Side-chain swaps in an antibody Fv against a phosphopantetheine-binding protein

The target was a phosphopantetheine-binding protein from Alteromonadaceae: MNNEQTLKTVITRLILEIAPEADIESLDPNEDFREELDLDSIDFMNLLEAVNLETGVTISESDYDQVNTLQSMIEYIESKK

The starting Fv, with its heavy chain (HC) and light chain (LC) each numbered sequentially, was: VH: QVQLQESGPGLVKPSETLSLTCTVSGFLDTSDELHWVRQAPGKGLEWLGVIIPREGTIYNTPFTSRLTISVDTSKNQFSLKLSSVTAADTAVYYCARITRTKEAHWGQGTLVTVSS VL: EIVLTQSPDFQSVTPKEKVTITCRASQSVSKFLHWYQQKPDQSPKLLIKHASKLVSGIPSRFSGSGSGTDFTLTINSLEAEDAATYYCQQVDSLPFTFGQGTKLEIK

Predicted complex (target, then binder):
């Protein structure tokens, strides 16, 4: 089940729906993507709600610092499924 | 050109509910950020909260018990209700729309006075 | 809540001069800071998004710089129409907050 690749594709699509100007192609999956992609706190909140809707995983506010990179978000979602 | 227009009573009695509607001309995307900001006479800007039609609302902390922001996308309108008002709530109230590319459109503002 | 402190509160300036306004945040807001202009009896107008990105339609004499806690709005050659109050706003953390404002007047 290509889970990490599927989640990567889902998350990057959701980022582009929320922030169409984001440079996904240059993103290092282990770098803080809020700063790299200029996602403000509303953008980030929108992303987390979109991830919840798409994957069924709720990322609580206390866990926001555990999902600040593409890779860490994938791992978080996988750990909760 | 997108235009926003606030409407509602300019005078509200203490302890009552302040109610305003913002009408957005043109298309209102369900991912738009729809903000309310106020400015007391001679003072700075105060962020009240935001509604994103697809996602929900976030309120500034002092207002969580008194403030309701709602949206009707079929009418291109969003609204503010602030309960239990006092003279401290006298201000110019602005609605604002922030798009996904961070373009900002503001209404002209409406003064609401809280007085007996 | 993040407090934004602007400096100066007021500045009287001569046309064509360079004007610098600063905004200091009580904790890092990364680059998530906006600059607004508000003329008397008008609504705020967004000038700069995300610290340094000039908004479409805003004259190129406006620029922004900074990240973290220290931010600067610069007007490189002041025009008479630039007399206004300028506000910074952080959008890094909810609730969003504004600075107290900097009023520019023309000498």
């Amino acid at each position: 089940m290509n889970n990490e690749q599927t989640l990567k594709t889902v998350i990057t699509r959701l980022i582009l729906e929320i922030a169409p100007e984001a440079d996904i192609e240059s993103l290092d999956p282990n770098e803080d993507f809020r700063e790299e992609l200029d996602l403000d706190s509303i953008d980030f909140m929108n992303l987390l709600e979109a991830v919840n809707l798409e994957t069924g995983v709720t990322i609580s506010e206390s866990d926001y610092d555990q999902v600040n990179t593409l890779q860490s978000m994938i791992e978080y979602i996988e750990s909760k499924k | 050109q997108v235009q926003l227009q606030e409407s509602g009573p300019g005078l509200v009695k203490p302890s009552e509910t302040l109610s305003l509607t913002c009408t957005v001309s043109g298309f209102l995307d369900t991912s738009d950020e729809l903000h309310w900001v106020r400015q007391a006479p001679g003072k700075g800007l105060e962020w009240l909260g935001v509604i994103i039609p697809r996602e929900g609302t976030i309120y500034n902390t002092p207002f969580t018990s008194r403030l309701t922001i709602s949206v009707d996308t079929s009418k291109n309108q969003f609204s503010l209700k602030l309960s239990s008002v006092t003279a401290a709530d006298t201000a110019v109230y602005y609605c604002a729309r922030i798009t996904r590319t961070k373009e900002a459109h503001w209404g002209q503002g409406t003064l609401v006075t809280v007085s007996s | 809540e993040i407090v934004l402190t602007q400096s100066p509160d007021f500045q009287s300036v001569t046309p064509k001069e360079k004007v610098t306004i600063t905004c200091r945040a009580s904790q890092s807001v990364s680059k998530f800071l906006h600059w607004y202009q508000q003329k008397p009896d008008q609504s705020p107008k967004l000038l700069i998004k995300h610290a340094s990105k000039l908004v479409s339609g805003i004259p190129s004499r406006f620029s922004g710089s900074g990240s973290g806690t220290d931010f600067t709005l610069t007007i490189n050659s002041l025009e008479a129409e630039d007399a206004a109050t300028y506000y910074c706003q952080q959008v890094d953390s909810l609730p969003f907050t504004f600075g107290q404002g900097t009023k520019l007047e023309i000498k």

All structures and binding outcomes here were computed rather than measured.

The first variant carried LC L94F in CDR-L3, where leucine only grazed target S41. In the prediction, the change seemed to do nothing, so the starting design remained the incumbent, the best so far. The phenylalanine rested against target I42 and LC H50 gained a hydrogen bond to target D40, but LC D92 lost its backbone hydrogen bond to target R34. These changes may have cancelled out.

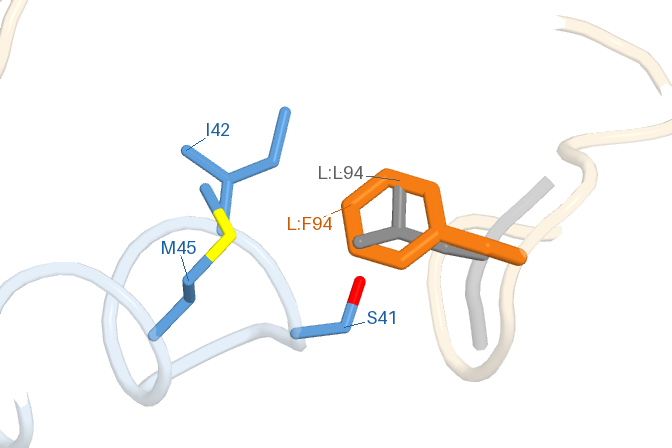
LC L94F is shown with target S41, I42 and M45, with the old side chain gray, the new one orange and target residues blue. Only one of the repeated predictions is pictured each time, with dashes for its possible hydrogen bonds; only those that persist from model to model count as bonds in the text.

Next door, LC S93Y replaced a serine that also just brushed target S41. The modelled effect on binding was neutral. The tyrosine made hardly any contact either, so its ring apparently had nothing to add, and the backbone hydrogen bond from LC D92 to target R34 again disappeared.

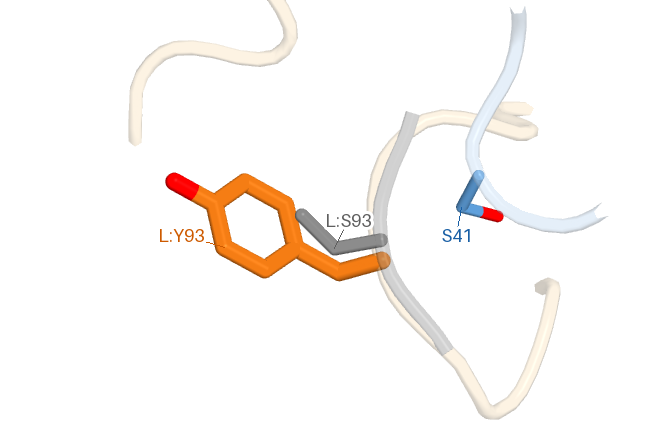
LC S93Y is shown with target S41.

LC S93D put an acid in place of the same peripheral serine. Predicted affinity was essentially unaltered. The aspartate stayed at the edge of target S41, probably too far from the site's charges to matter.

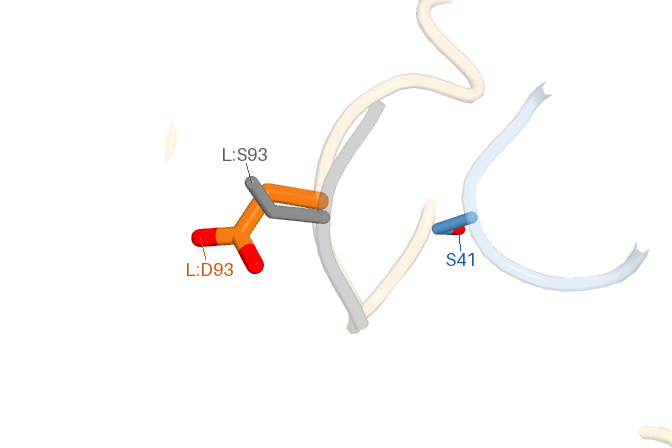
LC S93D is shown with target S41.

LC F32Y added a hydroxyl to a CDR-L1 ring that lay against target R34, D38, L39 and D40. Modelling suggested that the binder lost a great deal of affinity. No reliable bound structure emerged, leaving no new contacts to inspect. One possibility is that this closely surrounded position could not accommodate a longer, more polar side chain.

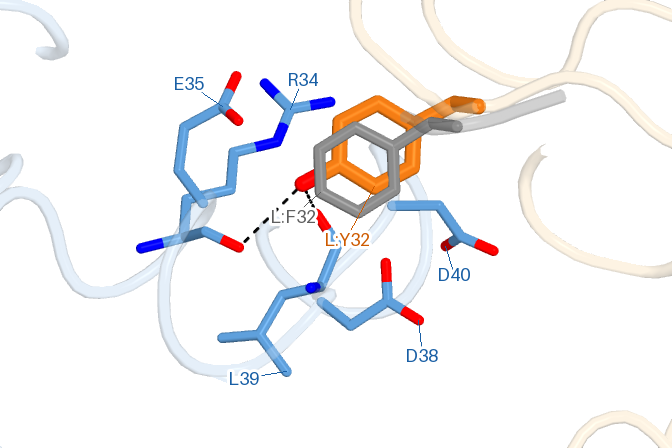
LC F32Y is shown with target R34, E35, D38, L39 and D40.

LC S93L made the serine bordering target S41 hydrophobic. This variant was predicted to bind about as strongly as the incumbent. Leucine found no additional partner, and LC D92 lost its backbone hydrogen bond to target R34, apparently at little cost.

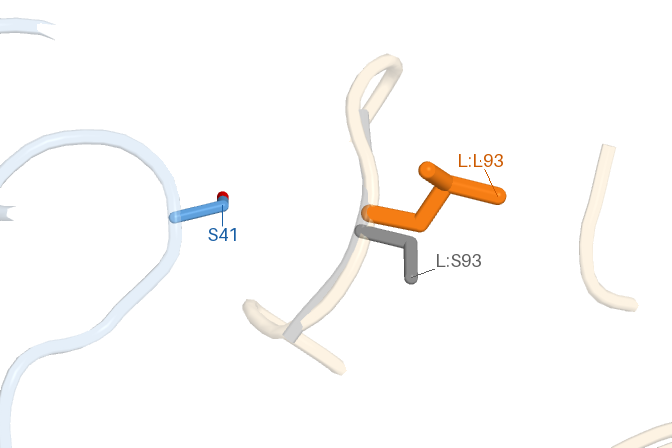
LC S93L is shown with target S41.

In CDR-H2, HC I52L altered an isoleucine in faint contact with target I42, M45 and N46. The change seemed to help predicted binding, and this variant became the incumbent. Leucine settled against target I42, while HC E55 met target M45 and moved away from the like-charged target E49. Shifting the side chain's branch point probably let the loop fit this helix better.

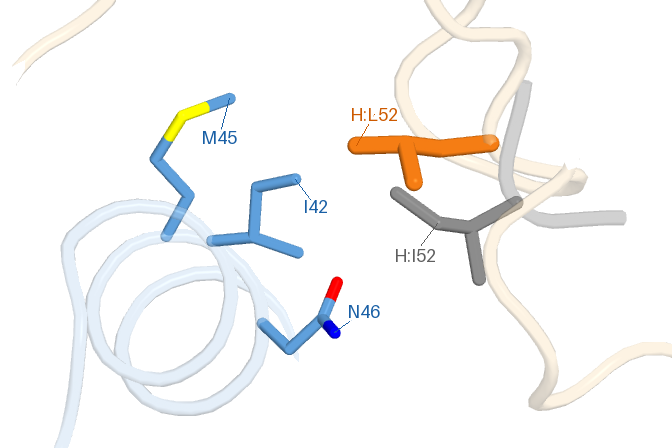
HC I52L is shown with target I42, M45 and N46.

LC K49E reversed the charge of a framework lysine that formed a salt bridge with target E21. The computed effect was strongly unfavorable, and the binder could not be placed on the target with confidence. The likely cause was an attraction turned into a repulsion beside an already acidic surface.

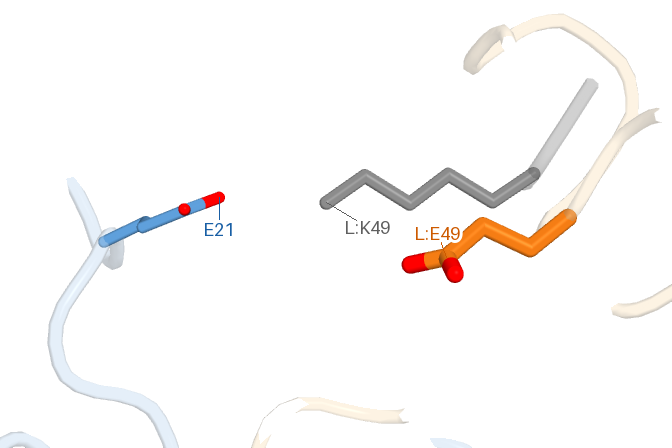
LC K49E is shown with target E21.

HC R54L replaced a CDR-H2 arginine that had no consistent contact with the target. Predicted affinity stayed in the same class, and the swap was not kept. Leucine did lie against target E49, A50 and L53, so added contact alone did not ensure a better prediction.

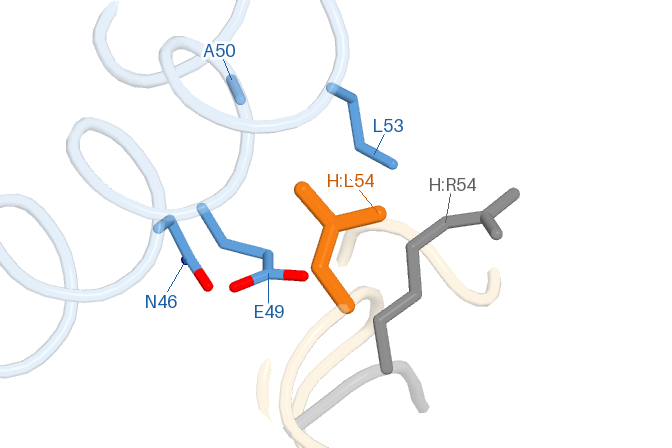
HC R54L is shown with target N46, E49, A50 and L53.

LC F96W enlarged a CDR-L3 ring that leaned on target I42. Modelling suggested that the binder gained affinity, and the swap joined HC I52L in the incumbent. Tryptophan kept target I42, reached D40 and hydrogen-bonded to S41. LC L94 also met target I42, although HC E55 left target M45. The indole probably suited this spot by offering both a broad face and a hydrogen-bond donor.

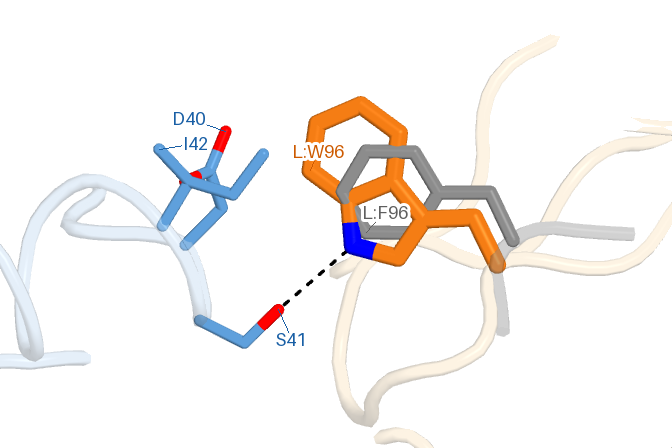
LC F96W is shown with target D40, S41 and I42.

LC F32R exchanged the phenylalanine, now touching target R34, E35, D38, L39 and D40, for a flexible cation. This variant was predicted to bind less strongly than the incumbent. Arginine formed a salt bridge with target E35 and hydrogen bonds to the backbone of target R34 and L39, but sat near the positive charge of R34. LC S30 and K31 also lost contacts with target E35. The new polar bonds apparently could not replace the fit of a plain aromatic ring.

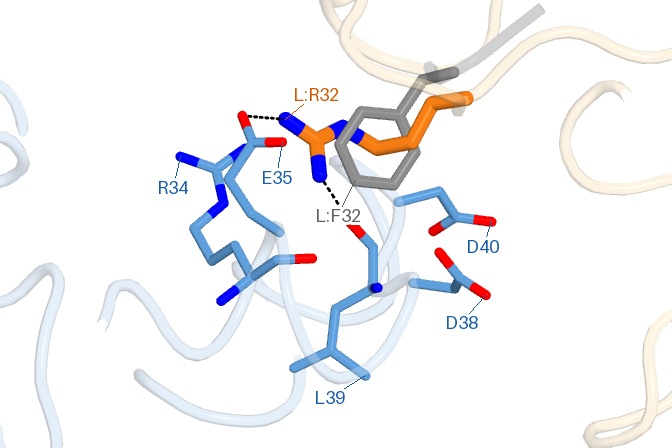
LC F32R is shown with target R34, E35, D38, L39 and D40.

HC E55G removed a CDR-H2 side chain that by now only skimmed target N46. The change seemed to help predicted binding greatly and was carried into the incumbent. Glycine itself scarcely reached target E49, but HC R54 gained a salt bridge with target E17 and contact with E49. HC L52 shifted from target I42 to N46, and LC S30 and K31 lost packing against target E35. Removing an acid near an acidic helix, together with glycine's backbone freedom, may have let the loop settle more favorably.

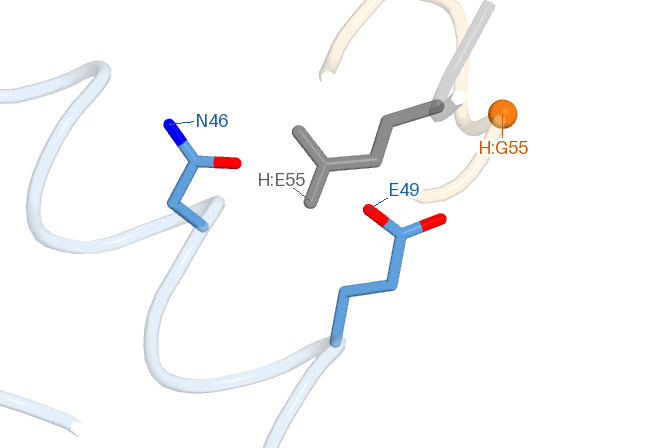
HC E55G is shown with target N46 and E49.

HC I58R placed a charge where a CDR-H2 isoleucine rested on target M45. The modelled effect was unfavorable. Arginine still touched target M45 and added a salt bridge with target E61, so the contacts did not explain the loss. Perhaps the compact hydrophobic side chain covered the methionine better.

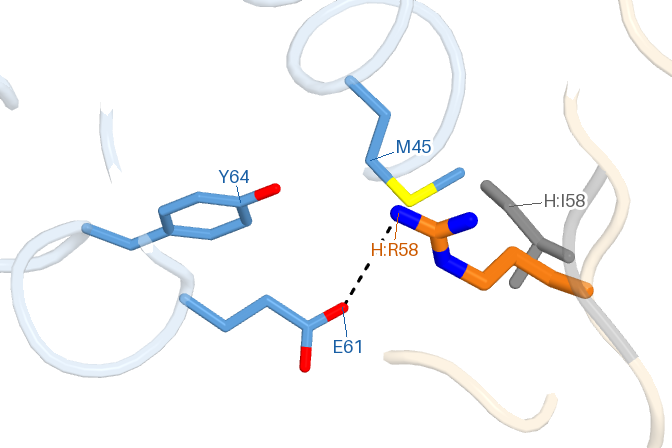
HC I58R is shown with target M45, E61 and Y64.

In CDR-H1, HC E33H replaced a glutamate that touched target I42 and lay near the like charges of target D40 and D43. Predicted affinity was compromised. Histidine kept the I42 contact, while HC L52 lost target N46. The ring may have disturbed the neighboring loop enough to outweigh any relief from repulsion.

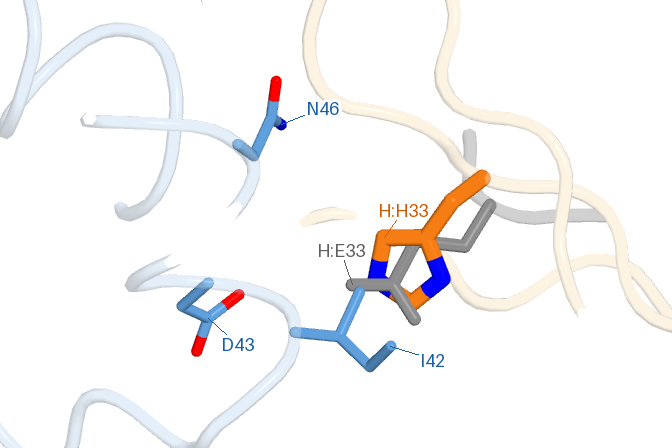
HC E33H is shown with target I42, D43 and N46.

HC R54L was tried again, now that the arginine paired with target E17 and lay along E49, A50 and L53. Modelling suggested that the binder retained its affinity, and the incumbent stood. Leucine gave up the salt bridge but preserved the packing, and HC E33 gained a hydrogen bond to target N46. Covering this patch may have mattered more than pairing charges.

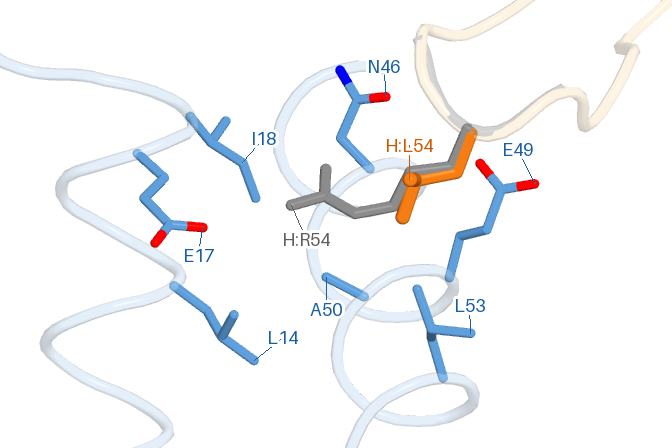
HC R54L is shown with target residues including E17, E49, A50 and L53.

LC S93D was also repeated, with the serine still on the fringe of target S41. The variant was expected to bind about as strongly as the incumbent. Aspartate was just as marginal, suggesting that the intervening swaps had not drawn this position into the interface.

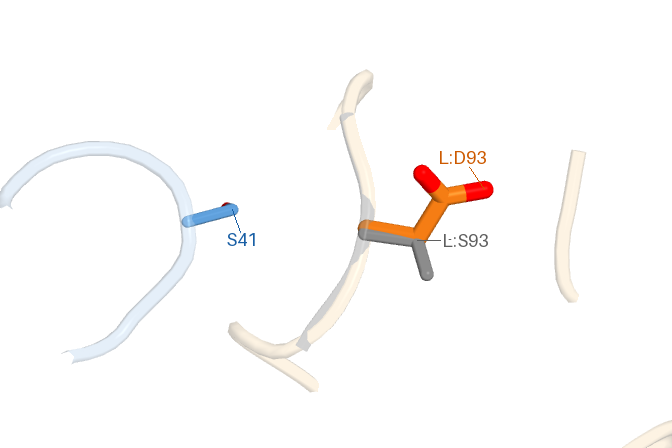
LC S93D is shown beside target S41.

In CDR-H3, HC R100Y replaced an arginine that hydrogen-bonded to the backbone of target E17 and lay against I18 and P20. The change seemed to hurt predicted binding. Tyrosine kept only the P20 contact, and HC T101 lost target E21. A rigid ring probably could not reproduce arginine's reach and hydrogen bonding at the end of this helix.

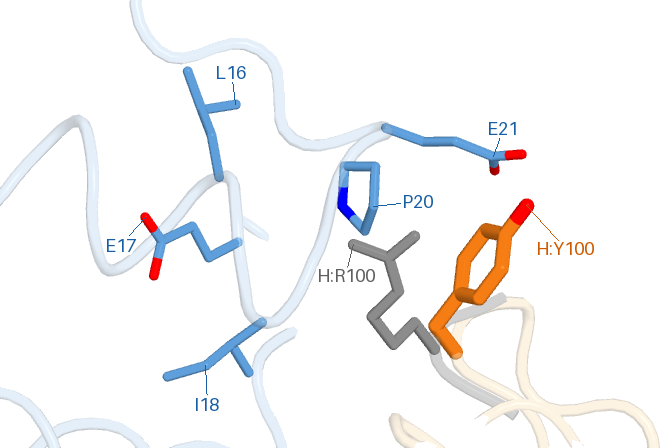
HC R100Y is shown with target L16, E17, I18, P20 and E21.

LC S93L returned to the serine that grazed target S41. It had no appreciable effect on computed binding. Leucine made the same glancing contact, consistent with a side chain pointing mostly away from the target.

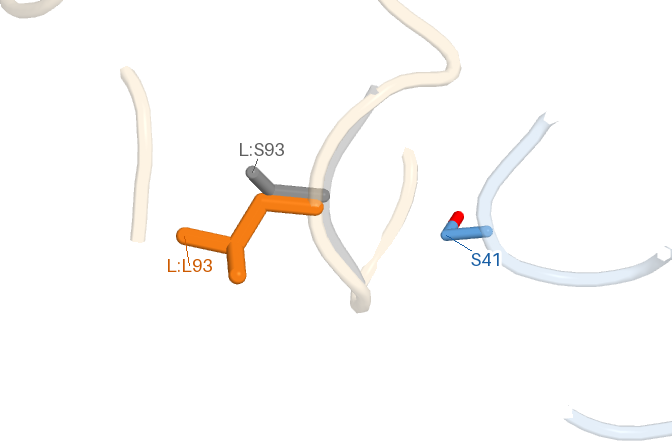
LC S93L is shown beside target S41.

The best design overall carried HC I52L, HC E55G and LC F96W. It was predicted to bind far better than the start, with a confidently modelled interface. Its sequence was: VH: QVQLQESGPGLVKPSETLSLTCTVSGFLDTSDELHWVRQAPGKGLEWLGVILPRGGTIYNTPFTSRLTISVDTSKNQFSLKLSSVTAADTAVYYCARITRTKEAHWGQGTLVTVSS VL: EIVLTQSPDFQSVTPKEKVTITCRASQSVSKFLHWYQQKPDQSPKLLIKHASKLVSGIPSRFSGSGSGTDFTLTINSLEAEDAATYYCQQVDSLPWTFGQGTKLEIK

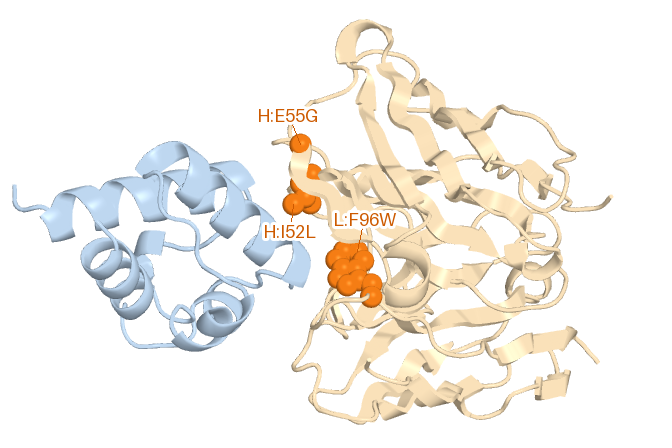
The whole final complex is shown with the target pale blue, the binder pale orange and the side chains that differ from the start as orange spheres.

Taken together, the predictions favored hydrophobic cover for the target helix around I42, M45 and N46, supplied by HC V50, L52 and I58 and LC L94, with tryptophan at LC 96 adding a hydrogen bond to target S41. They preferred phenylalanine at LC 32 against the target's D38 to D40 loop, arginine at HC 100 for the backbone of target E17, and glycine over glutamate at HC 55. Lysines met the target's acids, HC K102 pairing with D40 and D43, and LC K31 and K53 with D38. HC 54 accepted arginine or leucine, and LC 93 tolerated everything tried.

The predictions argued most strongly against glutamate at LC 49 and tyrosine at LC 32. They also disfavored tyrosine at HC 100, arginine at LC 32 or HC 58, and histidine at HC 33. Even against this acidic target, adding positive charge or removing negative charge was not enough in itself, and the fit of each side chain appeared to matter as well.